Redesigning a minibinder against CheW

The target is the chemotaxis protein CheW from Inhella: MFSSAVPETDTLPDDPRRVLTFSLAGADYALDLRWVREIRTPETPTPLPGQPPAVLGVTNLRGDMVPLLCLRTQLQQAAPTQGSGAVVVVQLPRGLLGLLVDAVQDVRELDAGDLRPPPFPQGRAAHLLGLYQTGRQPLQLLDPMALASDAALH

The starting binder has 75 residues: GLRPTVRKISFDDRDIYRFDFERDDGTTARALVFVRKDGVSGMSVKSGDFQKLEYFDAPLTQEEIEARVRAALAQ

In silico complex, binder last:
């Protein structure tokens, strides 16, 4: 069953986007709530040989082997400050992916018309869908499909 | 006591709650709770610099969620 079951046409152009916000290296990021399946405490993953550095390994989520992606490493951010954090579990067409972030913050509704494109296309920002100006710093909307692809997850 | 503002966002396979609590000192605490119909829940509670993340292998009612949020904030 392919993704054409997602009824994007049933949303108006101005439908609010509902997002989960989280922090990573002092910056604010967002994911569309439609991707977000659950949040979990971090657990030490089982490492796999030959994986890219951002892929920390796999964890067992009720019998499913779920890859854990360190977003600090994937986004070339400063080194993690400590081992605490949160795992945002996203549901992608090919399966579950755990995203290790610093802290989960909020769920918000944002107007689709308030999304600004990235100021310039960048290789390092290929997973960035756009920016919302909602507070003291921009909220960076991420595409988890692009994050998974950049991390060479298959 | 505390009277939370509760907002619920529902999907086919899960509910997501946002609780906003006003504390006696005028500060606000927030809880985000993911409740899956398959029996798991995750909760993140934040107030100022305090943050606690908990995971439960049980579906929770809204009343149970509120009780756990209040308990976490009392620490």
């Amino acid at each position: 069953m392919f993704s054409s079951a997602v009824p994007e046409t049933d949303t108006l152009p101005d439908d609010p986007r509902r997002v989960l916000t989280f922090s990573l290296a002092g910056a604010d990021y967002a994911l569309d709530l439609r991707w977000v399946r659950e949040i979990r405490t971090p657990e030490t993953p089982t490492p796999l040989p030959g994986q890219p550095p951002a892929v920390l390994g796999v964890t067992n989520l009720r019998g499913d082997m779920v890859p854990l992606l360190c977003l600090r490493t994937q986004l070339q951010q400063a080194a993690p400050t400590q081992g605490s954090g949160a795992v945002v579990v996203v549901q992608l067409p090919r399966g579950l992916l755990g995203l290790l972030v610093d802290a989960v913050q909020d769920v918000r509704e944002l107007d689709a018309g308030d999304l600004r494109p990235p100021p310039f296309p960048q290789g390092r920002a290929a997973h960035l869908l756009g920016l919302y100006q909602t507070g003291r710093q921009p909220l960076q909307l991420l595409d988890p499909m692009a994050l998974a692809s950049d991390a060479a997850l298959h | 006591g505390l009277r939370p503002t509760v907002r619920k966002i529902s999907f086919d396979d899960r509910d997501i709650y946002r609780f906003d609590f006003e504390r006696d000192d005028g500060t606000t605490a927030r809880a985000l709770v993911f409740v899956r119909k398959d029996g798991v829940s995750g909760m993140s509670v934040k107030s100022g610099d305090f943050q606690k993340l908990e995971y439960f292998d049980a579906p929770l009612t809204q009343e149970e969620i509120e009780a756990r949020v209040r308990a976490a904030l009392a620490q």

The site lies mostly on target strands. It combines hydrophobic L33, V36, I39 and V107 with basic R34, R37, R40 and R62 and acidic E38 and D106, and the binder faces it with five strands of its own. Below, residues belong to the binder unless marked as the target's. All structures and effects on binding come from a predictive model and its scoring of the interface, not from measurement.

The first variant combines R30K, L32Y and R36A. Along the third strand, R30 forms a salt bridge with target D106, L32 rests on target D106 and V107, and R36 pairs with target E38. The variant is far inferior to the start by the score. It cannot be placed reliably on the target, so blaming the removal of R36's charge or the bulk of tyrosine is guesswork.

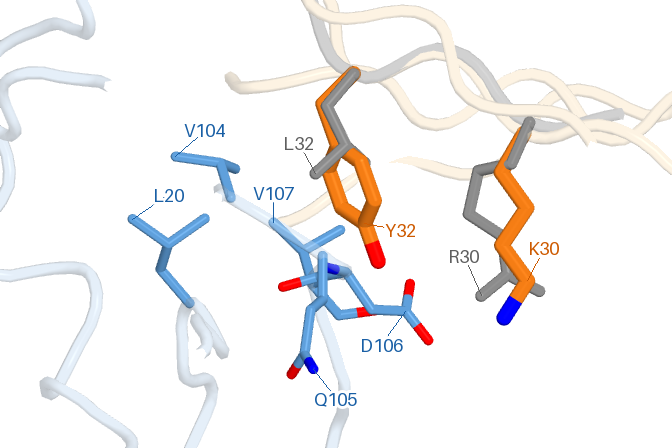
L32Y and R30K laid onto the earlier pose near target D106 and V107, with old side chains gray, new ones orange and target residues blue. These views use one predicted model apiece and draw its polar contacts as dashes; only those that persist from model to model count as bonds in the text.

F11D and R14V come next. F11 lies against target L33 and R34, while R14 hydrogen-bonds to the backbone of target L33, R34 and V36. This is expected to be a far weaker binder. No dependable binding position emerges, plausibly because aspartate suits a hydrophobic patch poorly and valine's side chain cannot form hydrogen bonds.

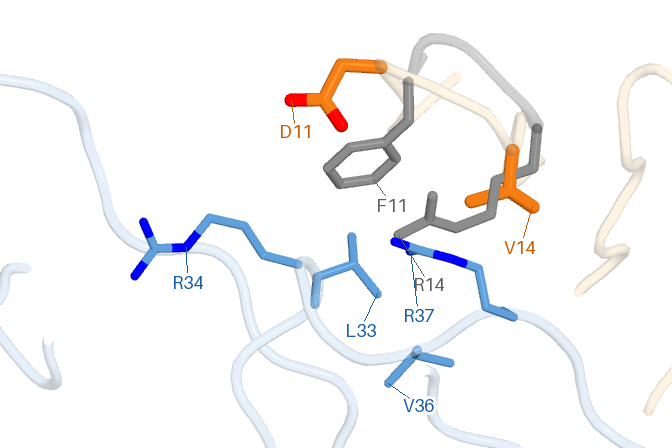
R14V and F11D beside target L33, R34 and V36.

Another variant pairs R23L, which has no stable target partner, with Y55Q. Y55, on the fifth strand, hydrogen-bonds to target R40 and R62. The result is superior by the score and becomes the best design so far. Q55 lies against target R40 and hydrogen-bonds to target T41, and F11 gains contact with target R18. A slimmer polar side chain may suit this spot, though R23L could also contribute.

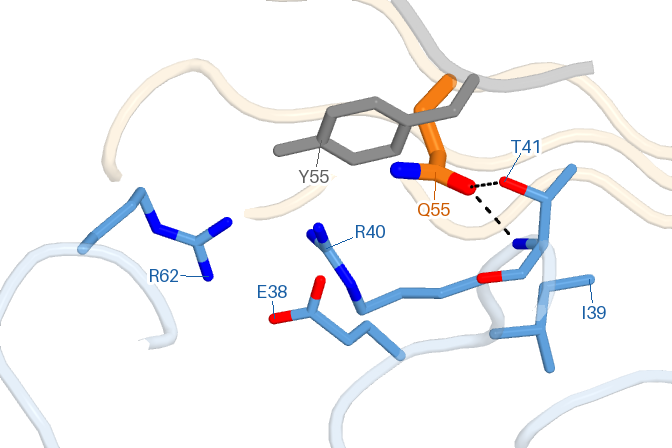
Y55Q near target R40, T41 and R62.

On that background come D12N, R30Y, Q51H and Q55H. Loop residue D12 has no lasting contact, R30 pairs with target D106, Q51 touches target A103, and Q55 bonds to target T41. By the score, the variant is far inferior. Y30 bonds to the backbone of target V104 and H51 touches target G85 and A103, but position 30's salt bridge, position 55's hydrogen bond and part of R14's backbone bonding disappear. Those losses probably outweigh the gains.

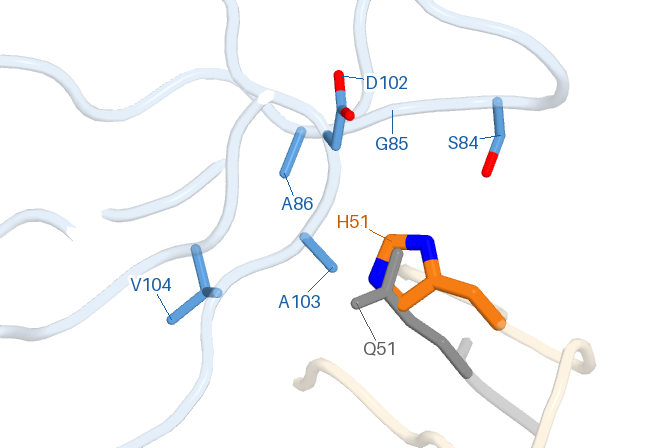
Q51H near target G85 and A103.

D12L, R14L, R18Q and F34Y are tried together. R14 holds the target backbone, R18 pairs with target D106, and F34 sits among target L20, L33, V36, E38 and I39. A much weaker binder is expected. The model finds no convincing complex; removing both arginines is a plausible cause, inseparable from the other edits.

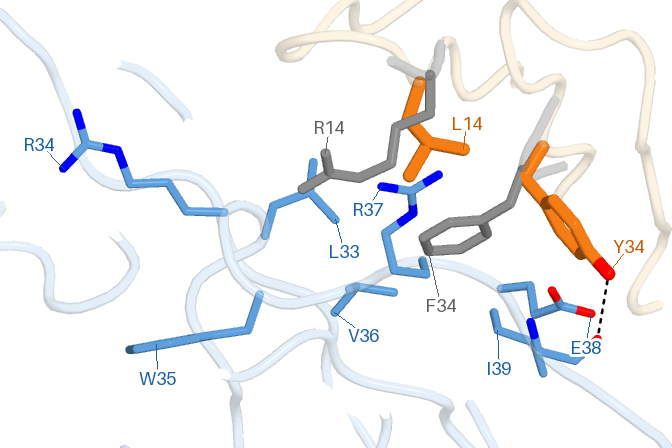
F34Y and R14L near target L33, V36 and I39.

The next pair is D13A and I16M. Loop residue D13 forms a salt bridge with target R37, and I16, on the second strand, touches target L33. This variant is far inferior by the score. M16 reaches target V107 as well, but A13 has no steady partner and R14 loses its bond to target L33. The extra hydrophobic contact may not repay the missing polar ones.

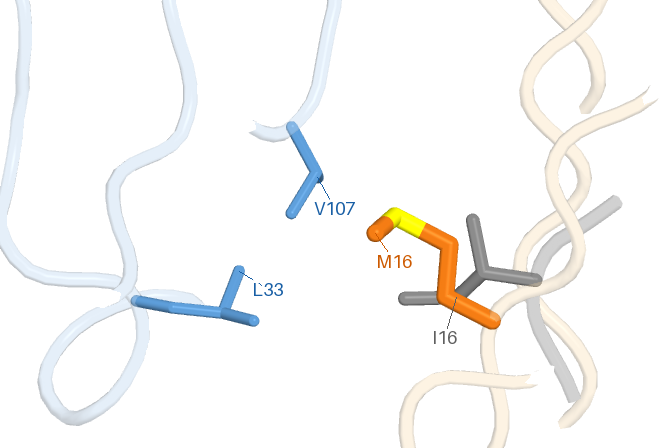
I16M beside target L33 and V107.

R7I, D13W, L32K and Q51F follow. R7 has no stable contact, D13 pairs with target R37, L32 covers target D106 and V107, and Q51 meets target A103. The variant is expected to be a far weaker binder. Its placement is uncertain, but losing D13's charge and putting lysine beside a target valine could both be costly.

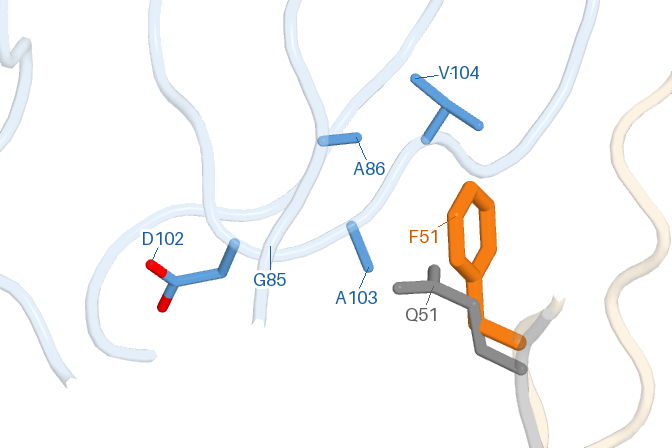
Q51F laid onto the earlier pose near target D102, A103 and V104.

R14K, R18K and F34H change the arginine holding the target backbone, an arginine paired with target D106, and the ring beside target V36 and I39. The result is inferior by the score. K18 keeps the salt bridge but not the backbone bond to target V107, K14 misses target R34, and H34 touches only target E38 and I39. Lysine's more limited hydrogen bonding and histidine's smaller, more polar ring may each loosen the fit.

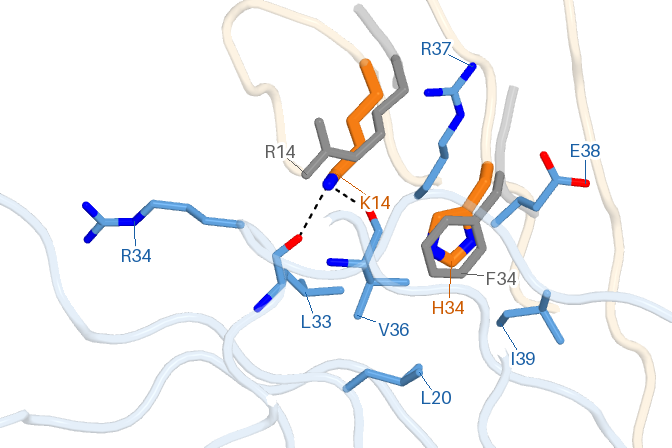
F34H and R14K near target L33, R34, E38 and I39.

R7E and D12P alter residues in the first strand and the following loop, neither in steady contact with the target. The variant is about level by the score and is not kept. The new residues also lack partners, and a few contacts lapse elsewhere, suggesting that these positions tolerate change.

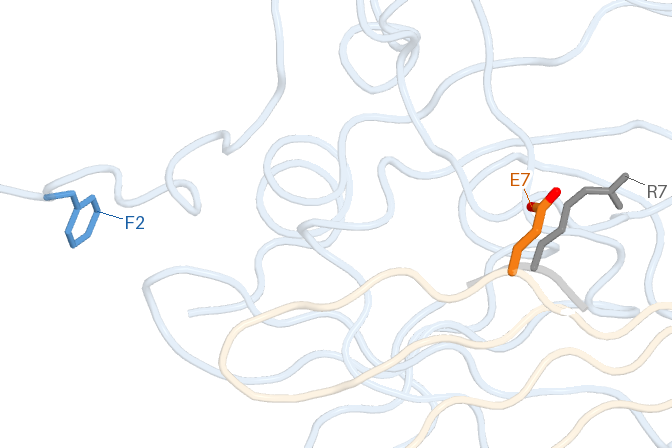
R7E with target F2.

D12N is now paired with R36E. R36 forms a salt bridge with target E38 while lying close to the positive target R37 and R62. The prediction is a far weaker binder. E36 pairs with target R37 but sits near the negative target E38, while N12 only grazes target R34. I9 and F11 also lose target R18. Charge reversal seems to exchange one repulsion for another, perhaps shifting the binder.

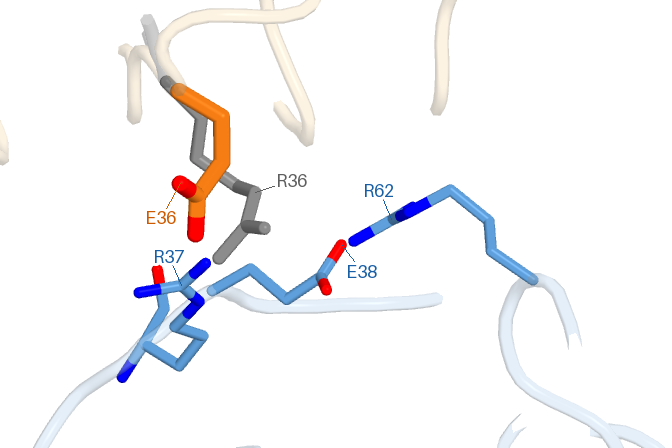
R36E among target R37, E38 and R62.

R30S and F34K replace a partner of target D106 and the ring against target L33, V36 and I39. The variant is far inferior by the score, with no trustworthy arrangement on the target. Serine cannot supply a salt bridge, and burying lysine among hydrophobic groups is probably unfavorable.

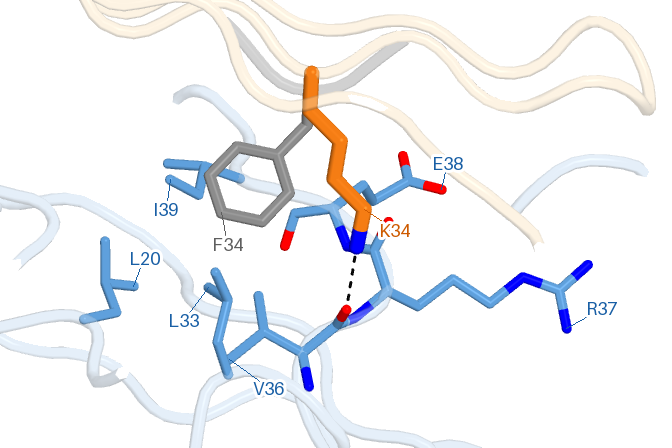
F34K near target L33, V36 and I39.

F11D, R36L, V40L and Q55R span the interface. F11 touches target R18, L33 and R34, R36 pairs with target E38, V40 meets target R62, and Q55 bonds to target T41. This is expected to be a much weaker binder. L40 keeps its contact, but D11 has no steady partner, L36 only brushes the target, and R55 brings positive charge near target R40 and R62. Lost contacts and added repulsion likely act together.

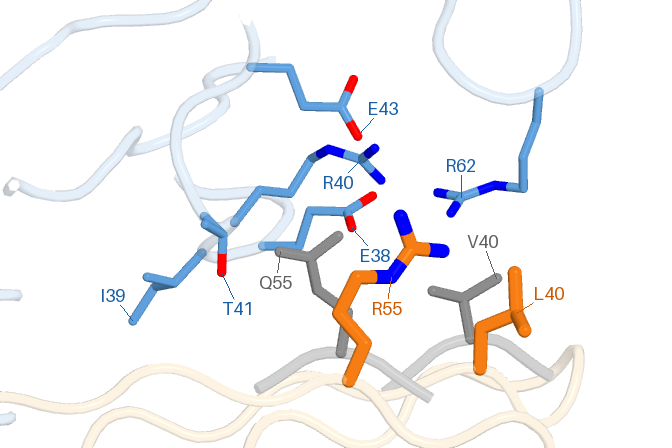
Q55R and V40L near target R40, T41 and R62.

R7V and D12P, at positions without steady contacts, accompany L53V. On the fifth strand, L53 lies against target I39, R40, T41 and A86. The variant is superior by the score, and all three edits are carried forward. V53 touches only target R40 and T41, while I9 gains target L33. Valine favors strands and proline may stiffen the loop, but the contacts alone do not explain the gain.

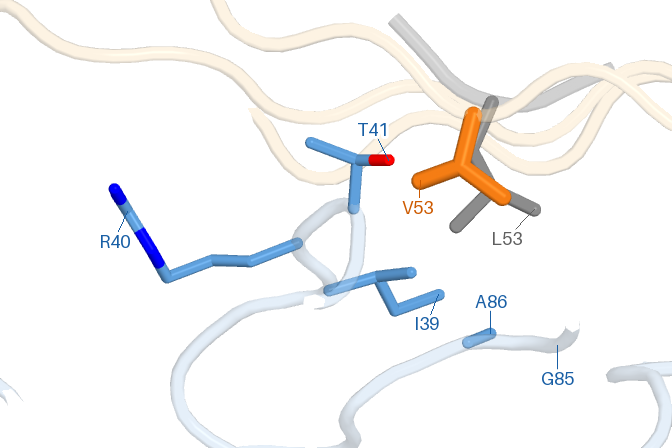
L53V near target I39, R40, T41 and A86.

Next are S10T, R18K, V40H and I65Q. S10 grazes target R18, the binder's R18 engages target D106 and V107, V40 meets target R62 from the fourth strand, and helix residue I65 has no stable contact. A stronger binder is expected, and this becomes the best design so far. K18 retains the salt bridge and backbone bond, H40 rests on target R62, and T10 and Q65 have no steady partners. New packing elsewhere, including S44 on target I39, may help, though no single edit can be credited.

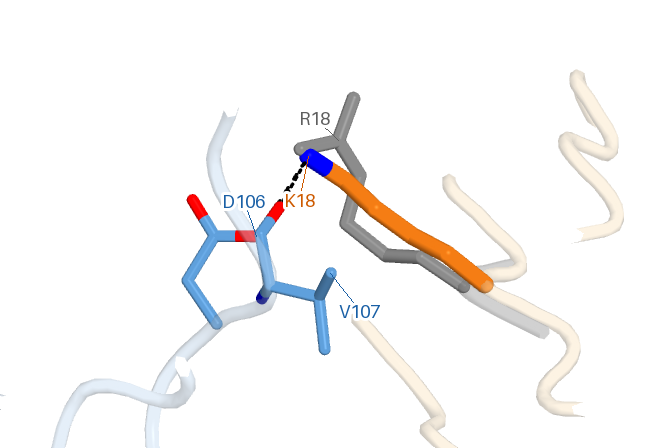
R18K beside target D106 and V107.

R14M, F34R and R36G are then combined. R14 bonds to the target backbone, F34 covers target V36 through I39, and R36 pairs with target E38. By the score, this variant is far inferior. The model cannot settle on a complex, perhaps because hydrogen bonding, hydrophobic packing and a charge pair are disrupted at once.

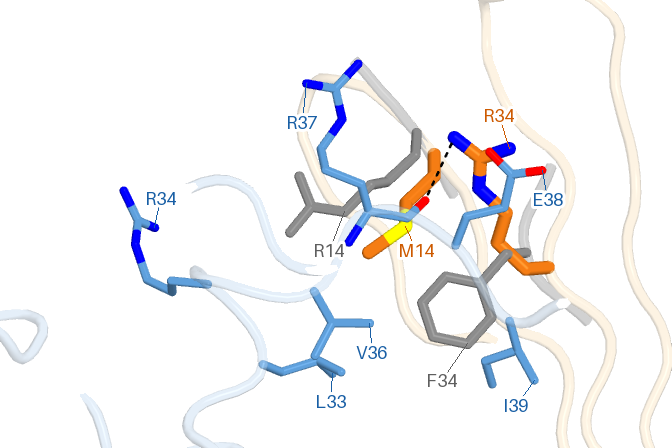
F34R and R14M near target L33, V36 and I39.

R30N and D38W replace two salt-bridging residues: R30 pairs with target D106, and loop residue D38 now pairs with target R62. The variant is expected to be a weaker binder. N30 bonds to the backbone of target Q105, W38 finds no lasting partner, and D20 ends up near the like-charged target D106. Neutral side chains appear to be poor substitutes for these charge pairs.

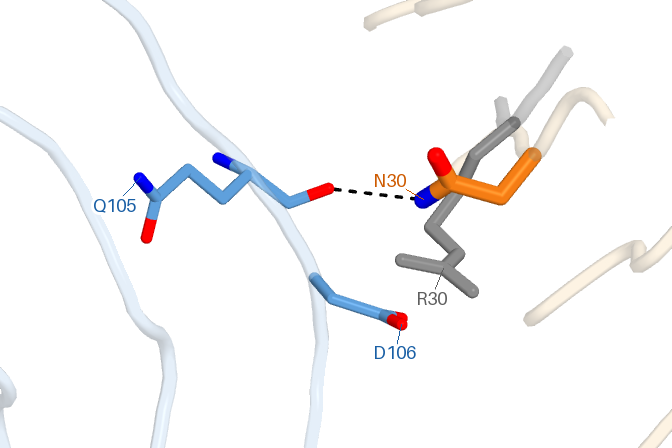
R30N beside target Q105 and D106.

I9Y and F34L alter hydrophobic contacts. I9 touches target R18 and L33, and F34 covers target V36 through I39. The variant is comparable by the score and is not adopted. Y9 extends to target V107 and E109, while L34 keeps phenylalanine's partners. Hydrophobicity may therefore matter more than aromaticity at 34, unless the edits offset each other.

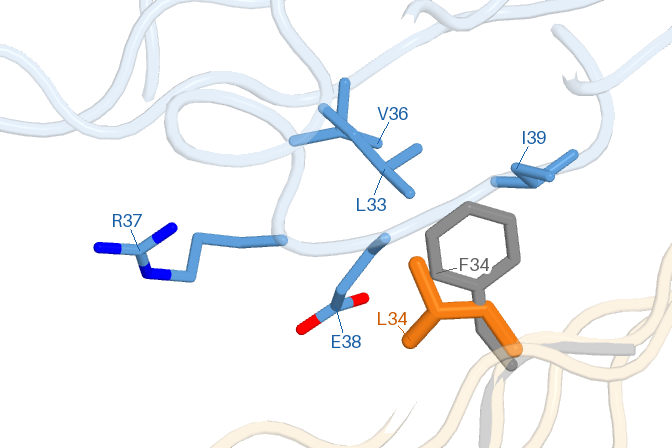
F34L near target V36, R37, E38 and I39.

The best design overall, far superior to the start by the score, carries R7V, S10T, D12P, R18K, R23L, V40H, L53V, Y55Q and I65Q: GLRPTVVKITFPDRDIYKFDFELDDGTTARALVFVRKDGHSGMSVKSGDFQKVEQFDAPLTQEEQEARVRAALAQ

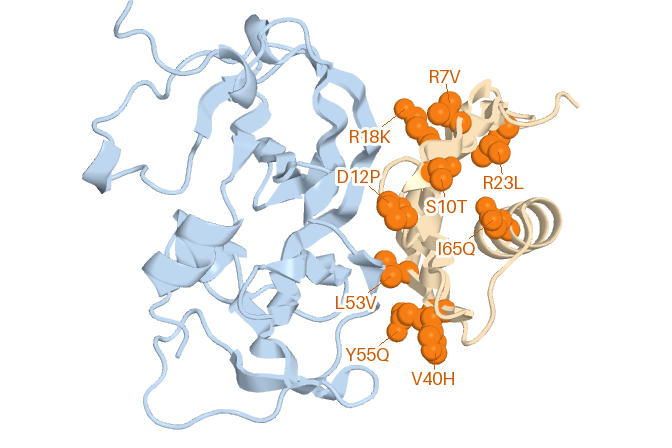
The final complex, with the target pale blue, the binder pale orange and side chains that differ from the start as orange spheres.

The predictions favor a hydrophobic center with well-matched charges around it, although every edit came with others, so each preference is an inference. I9, F11 and I16 cover target L33, L32 meets target V107, and phenylalanine, or perhaps leucine, at 34 lies on target V36 and I39. Arginine at 14 holds the target backbone. Arginine or lysine at 18 and arginine at 30 face target D106, R36 pairs with target E38, and D13 and D38 meet target R37 and R62. Near target R40 and T41, the favored combination includes a compact valine at 53 and a neutral, polar glutamine at 55.

The predictions disfavor charged side chains at 11, 32 and 34, replacing R14, removing or reversing the salt-bridging charges, and adding positive charge at 55. Positions without steady target contact, such as 7, 12, 23 and 65, appear to leave the most room for change.